Q: The target is a putative PemK from Actinomycetes, with this sequence: MIRGAVYRVDLGEARRGHEQRSRRYGLVLSPTDMAWSVATIVPTSTRAQPAVFRPEIELGGVPTRFLVDQLRSIDVRFLHGEPAYFLHREEFEEVEVAVSRYLGL

The starting binder is this nanobody, with both chains numbered sequentially: QVQLVESGGGLVQAGGSLRLSCAASGYDSRYYENGWYRQAPGKERELVAGISSSGGYTYYADSVKGRFTISRDNAKNTVYLQMNSLKPEDTAVYYCAAERLFSEDEDYWGQGTQVTVSS

In silico complex, binder last:
């Protein structure tokens, strides 16, 4: 798993209608070279309510909120496929600042 | 203006093969993942196969693994489903879908193409 990359992620949410797999994504914050079965992610959403701790960044032209308040660690088996997006340096720094502020660091 | 048009469906005997095509228009392939879904009468629509925008990652329903292959040709804006070793339980209307990356809501569907597998 690559720090700063956005992956499709299974968050264990109920699926509706024709949805057979997750439409959710997560930004990996955990170190790239760590040989762990666990990754720390910031989930994203296009449906979530805005908040000061939810930076909005365009991913492939889609305004997307990074849900810092839902920061979590998950088994890497729930991160599916290839990286869908790599945050640019300034975008990633925006999320890092939000995480630091949210956690009081 | 995304439009998806399926073709290649028809009647085939069990053990046979079909190749479905999904021609896309109004569509920049870099921003969409594609899938094939199917719906048999009285059943919910189910995912059959999906493919990433680059084509580098594919996934399949357990019921079709080893028999079906999804692929894409981004130069032609076309997604394919090669269906081998067909069984009567594969009988359904097959739909092509495009899902906008990162969006929880934006997707597009074709009108469907009938696949019928006789015993």
């Amino acid at each position: 798993m690559i720090r700063g990359a956005v992956y499709r992620v299974d968050l264990g949410e109920a699926r509706r209608g024709h949805e057979q797999r997750s439409r959710r994504y997560g930004l990996v914050l955990s170190p790239t070279d760590m040989a762990w079965s666990v990754a720390t992610i910031v989930p994203t959403s296009t449906r979530a309510q805005p908040a000061v701790f939810r930076p909005e960044i365009e991913l492939g032209g889609v305004p997307t909120r990074f849900l810092v308040d839902q920061l979590r660690s998950i088994d890497v088996r729930f991160l599916h496929g290839e990286p869908a997006y790599f945050l640019h340096r300034e975008e990633f720094e925006e999320v890092e600042v939000a995480v630091s502020r949210y956690l009081g660091l | 203006q995304v439009q998806l048009v399926e073709s290649g469906g028809g009647l085939v005997q069990a053990g046979g093969s079909l190749r479905l095509s999904c021609a896309a228009s109004g569509y920049d392939s870099r921003y969409y993942e594609n899938g094939w879904y199917r719906q048999a009468p009285g059943k919910e629509r189910e995912l059959v196969a999906g493919i990433s925008s680059s084509g580098g990652y594919t996934y399949y329903a357990d019921s079709v693994k080893g028999r079906f292959t999804i692929s894409r040709d981004n130069a032609k804006n076309t997604v394919y489903l090669q269906m081998n070793s067909l069984k009567p339980e594969d009988t359904a209307v097959y739909y092509c879908a495009a899902e906008r990356l990162f969006s929880e809501d934006e997707d597009y569907w074709g009108q469907g193409t009938q696949v019928t597998v006789s015993s």

A: All structures and outcomes here come from predicting and comparing interfaces, not from measurement.

Q: What does E99W in CDR3 do?

A: It ranks about level with the start, which remains the current lead. Tryptophan trades a salt bridge with the target's Arg23 for packing against both Arg21 and Arg23, while the binder's Glu33 and Tyr59 lose polar links to Arg21. Gains and losses may cancel.

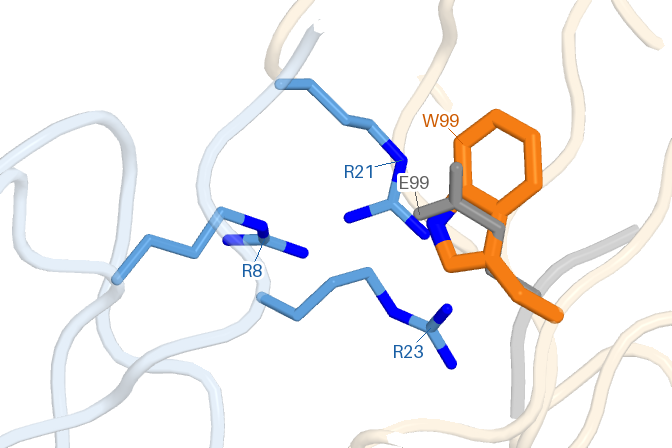
E99W, with the old side chain gray, the new one orange, and target residues Arg8, Arg21 and Arg23 blue. In every panel, a dashed line is a polar contact in that particular model; the discussion ignores those that don't recur across predictions.

Q: And Y31W/E33D in CDR1?

A: The pair ranks higher and becomes the current lead. Trp31 rests against the target's Gly60, as tyrosine did, and the shorter Asp33 keeps the salt bridge to Arg8 but gives up Arg21. The binder's Leu101 and Phe102 gain contacts with target Tyr25. Neither mutation can be credited alone.

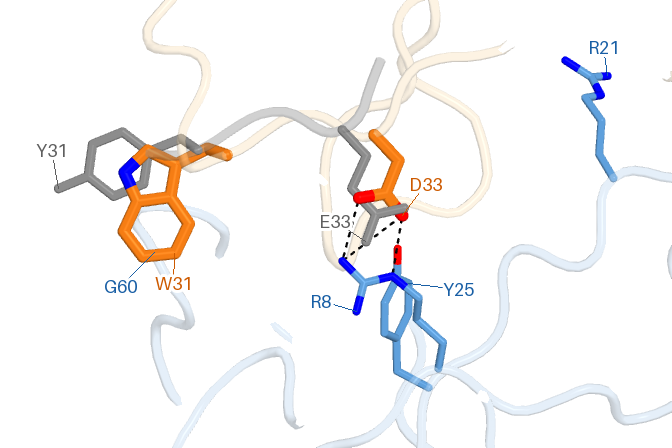
Y31W/E33D with target residues Arg8, Arg21, Tyr25 and Gly60.

Q: How does D107T in CDR3 fare?

A: It is predicted to improve binding and is carried forward. A salt bridge to the target's Arg23 becomes a hydrogen bond, and a few other CDR3 contacts disappear, so the contacts do not explain the gain.

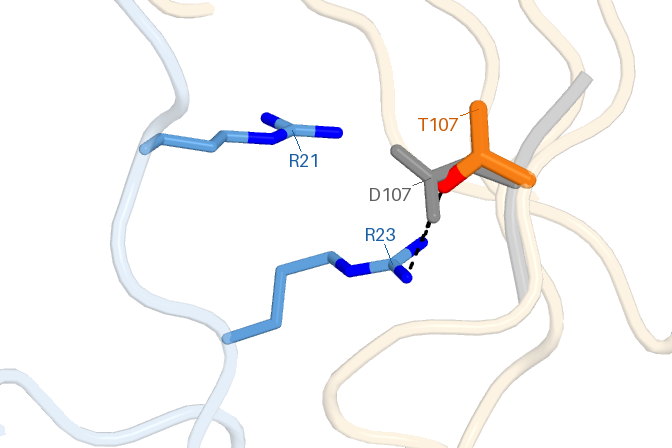
D107T with target residues Arg21 and Arg23.

Q: What about L101F, in the same loop?

A: It scores far below the current lead and is dropped. Leucine lies against the target's Tyr25, whereas the variant cannot be placed reliably. The larger, rigid ring may not fit there.

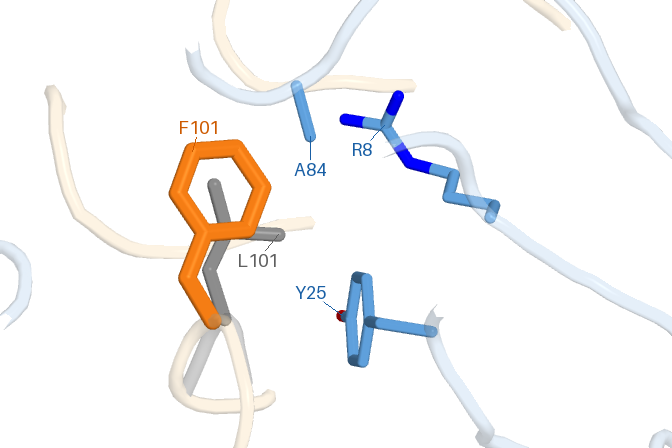
L101F with target residues Arg8, Tyr25 and Ala84.

Q: What happens with D33N/G56Y, spanning CDR1 and CDR2?

A: Predicted affinity is much lower, so neither stays. Neutral Asn33 loses the salt bridge to the target's Arg8, while Tyr56, like the glycine, only grazes Glu82. The missing charge is a plausible cause, though this round does not isolate it.

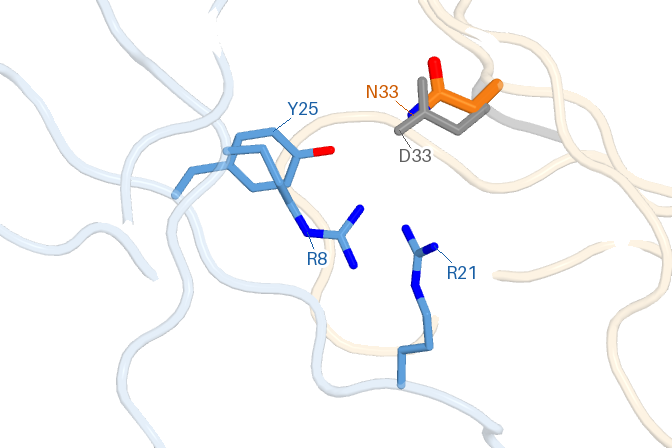
D33N with target residues Arg8, Arg21 and Tyr25.

Q: And S52L/S54R in CDR2?

A: That combination ranks lower and is set aside. Both serines hydrogen-bond to the target's Glu82. Leucine instead leans on Arg8, and arginine reaches the backbone of Ala84, apparently a poor exchange for the two hydroxyls.

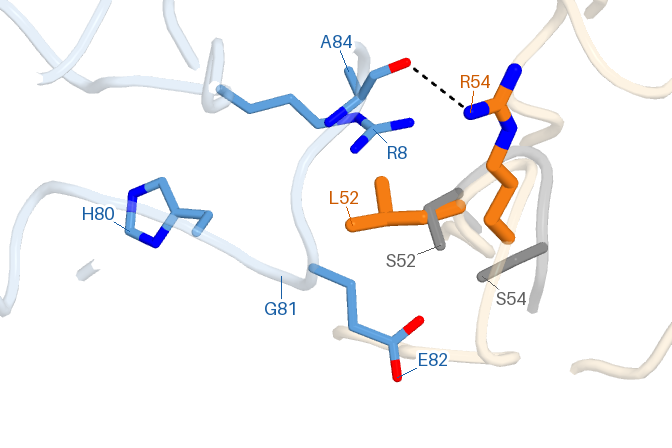
S52L/S54R with target residues Arg8, Glu82 and Ala84.

Q: What comes of Y57I/T107S, in CDR2 and CDR3?

A: It is computed to be unfavorable, and the current lead stands. Ile57 still contacts the target's His80 and Gly81 but cannot make tyrosine's hydrogen bond to His80. Ser107 retains the bond to target Arg23. The binder's Ser52 also lets go of Glu82, and Leu101 of Tyr25, so several losses may contribute.

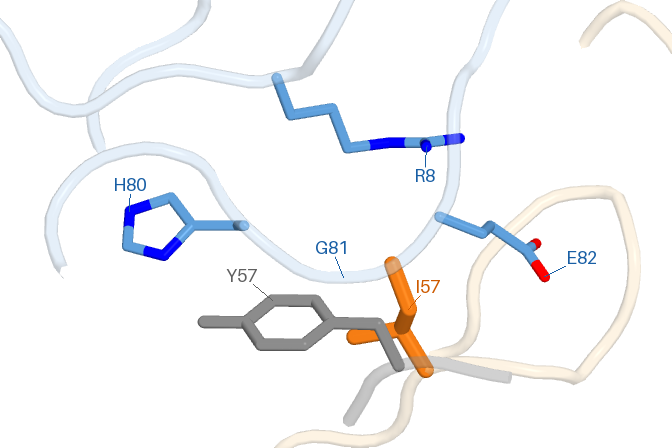
Y57I with target residues His80, Gly81 and Glu82.

Q: How about E104R/E106Q in CDR3?

A: This variant ranks far lower and is discarded. The binder's Glu104 nestles against target Arg24 and Arg47 and hydrogen-bonds to Ser45 and Thr46. Arginine loses those bonds and brings positive charge close to both target arginines, which probably repel it. Gln106 also loses a backbone bond to target Arg23, so the blame may be shared.

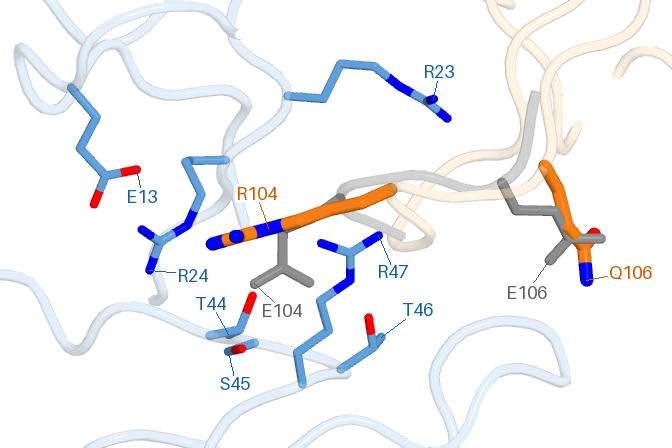
E104R/E106Q with target residues Arg23, Arg24, Ser45, Thr46 and Arg47.

Q: What does S52K do on its own?

A: It is predicted to impair binding and is not kept. Lysine sits beside the target's Arg8, like charge against like, and binder positions 52 and 54 both lose their hydrogen bonds to Glu82. As with leucine, a longer side chain without a hydroxyl seems ill suited here.

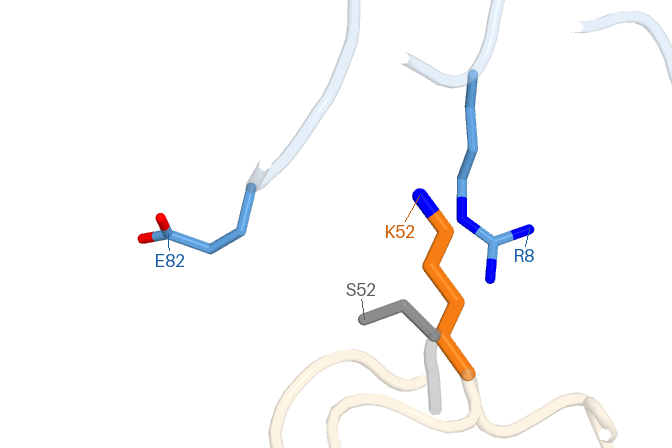
S52K with target residues Arg8 and Glu82.

Q: And S52E/R100N, in CDR2 and CDR3?

A: The pair scores far below the current lead, which stays. No dependable binding arrangement emerges. Before the change, Ser52 bonds to the target's Glu82, while Arg100 bonds to the target's Gly60 backbone and lies along Val62. Losing either side chain could matter.

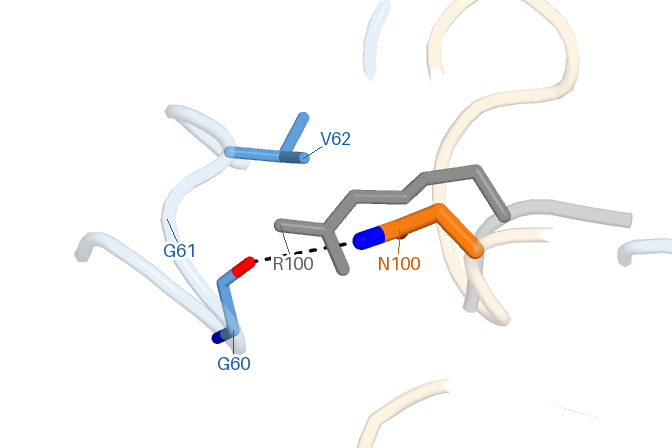
R100N with target residues Gly60, Gly61 and Val62.

Q: Where does S54A/E99K land?

A: Predicted affinity is essentially unchanged, and the pair is not adopted. Ala54 lacks a hydroxyl but bonds to the target's Glu82 through its backbone. Lys99 forfeits the salt bridge that glutamate now makes with target Arg21, and only brushes Arg23. New contacts around the target's Arg8 and Glu82 may compensate.

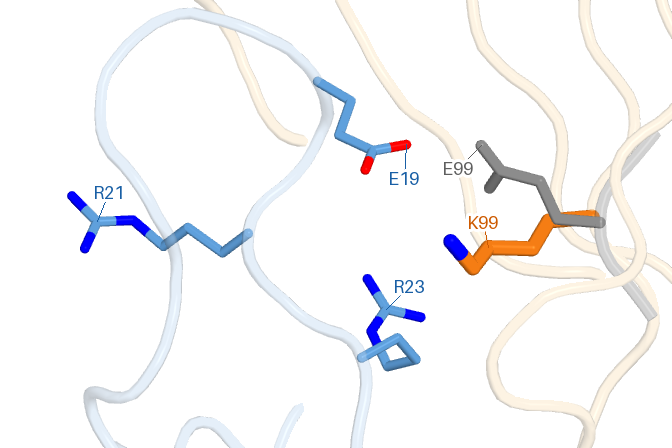
E99K with target residues Glu19, Arg21 and Arg23.

Q: What about S103G/E104D in CDR3?

A: It is computed to be strongly unfavorable and is dropped. Position 103 makes little contact either way. Asp104 keeps the charge but loses glutamate's hydrogen bonds to the target's Ser45 and Thr46, and the binder's Phe102 comes away from Tyr25. Reach may matter as well as charge, though glycine could also loosen the loop.

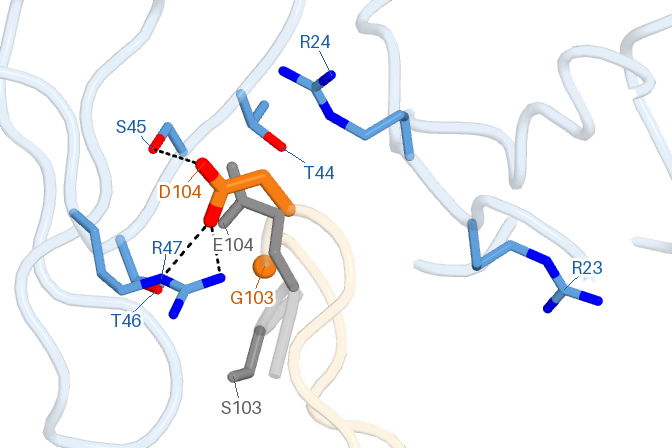
S103G/E104D with target residues Arg24, Ser45, Thr46 and Arg47.

Q: How does G50A/F102H, in CDR2 and CDR3, compare?

A: It ranks far lower and is left behind. Gly50 has no consistent target contact, whereas Phe102 fills a hydrophobic patch formed by the target's Val6, Tyr25, Leu59, Ala84 and Tyr85. The more polar histidine probably suits that patch poorly, but the variant's placement is uncertain, and an effect of alanine cannot be excluded.

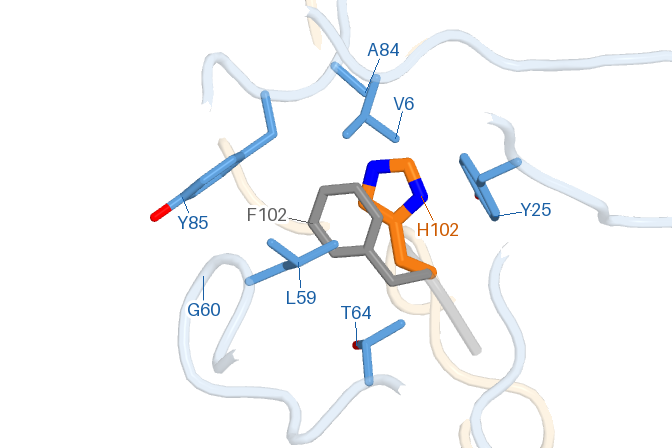
F102H, overlaid on the earlier design's pose, with target residues Val6, Tyr25, Leu59, Ala84 and Tyr85.

Q: And S52T/S53N in CDR2?

A: This pair scores above the current lead and replaces it. Thr52 preserves the hydrogen bond to the target's Glu82 and adds packing against Glu82 and Arg8. Asn53 hydrogen-bonds to that same Arg8, which serine hardly reaches. Either mutation, or both, may supply the gain.

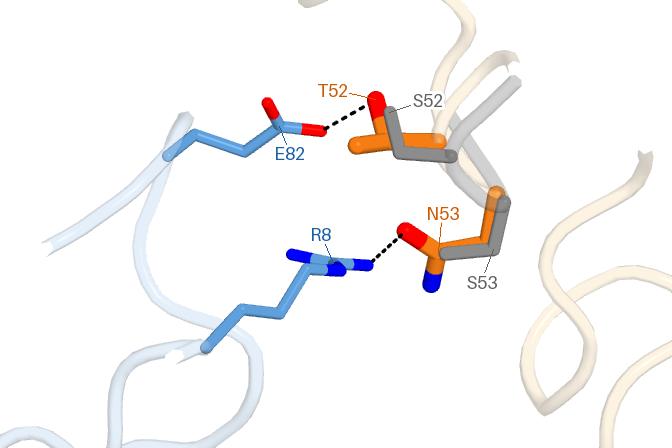
S52T/S53N with target residues Arg8 and Glu82.

Q: What does R100S do in CDR3?

A: Predicted affinity is far lower, so arginine stays. The variant has no trustworthy placement on the target. Serine is probably too short to reproduce arginine's contacts with the target's Gly60 backbone and Val62, a reading that also fits the round containing R100N.

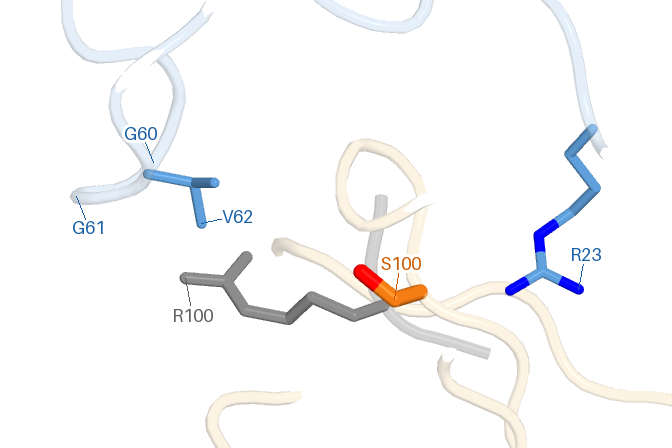
R100S with target residues Gly60, Gly61 and Val62.

Q: And S103Y, further along that loop?

A: It ranks lower and is not retained. Tyrosine packs against the target's Thr46 and Val62, where serine makes scant contact, while the binder's Thr52 loses its packing with Glu82. The contacts do not clearly explain the decline.

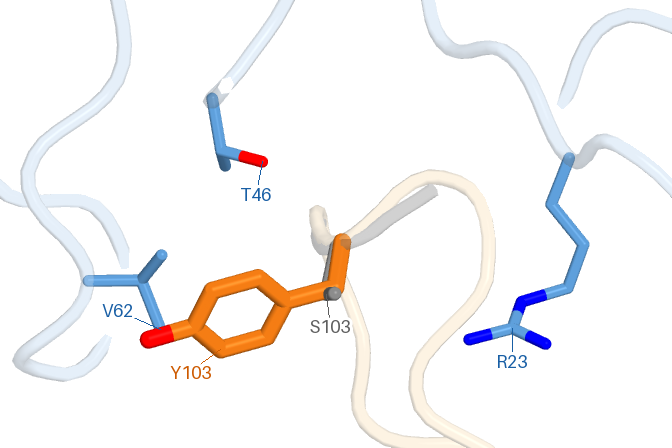
S103Y with target residues Arg23, Thr46 and Val62.

Q: Which design is best overall?

A: The one carrying Y31W/E33D/S52T/S53N/D107T, which ranks far higher than the start and has a confidently predicted interface: QVQLVESGGGLVQAGGSLRLSCAASGYDSRWYDNGWYRQAPGKERELVAGITNSGGYTYYADSVKGRFTISRDNAKNTVYLQMNSLKPEDTAVYYCAAERLFSEDETYWGQGTQVTVSS

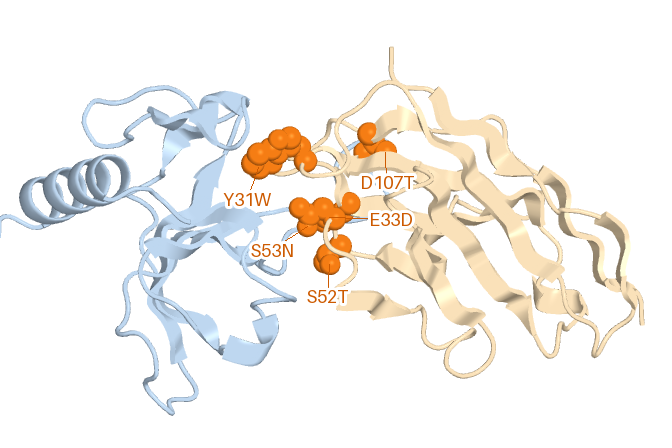
The whole final complex, with the target pale blue, the binder pale orange, and side chains that differ from the start as orange spheres.

Q: What does this target want from a binder?

A: In CDR3, the predictions favor a long arginine at 100 reaching the target's Gly60 and Val62, leucine at 101 against Tyr25, and phenylalanine at 102 in the hydrophobic patch. They favor glutamate at 104 for the target's Ser45, Thr46 and neighboring arginines, and threonine over aspartate at 107 beside Arg23.

In the other loops, they favor an acid at 33 facing the target's Arg8, a small hydroxyl side chain at 52 for Glu82, and tyrosine at 57 by His80, with the binder's Trp31 and Asn53 arriving in favorable pairs. Position 99 appears tolerant. Many of these preferences rest on paired mutations and remain inferences.

The predictions argue against placing positive charge beside the target's Arg8, Arg24 or Arg47, shortening binder residues 100 or 104, making 102 polar, or putting aromatic bulk at 101 or 103.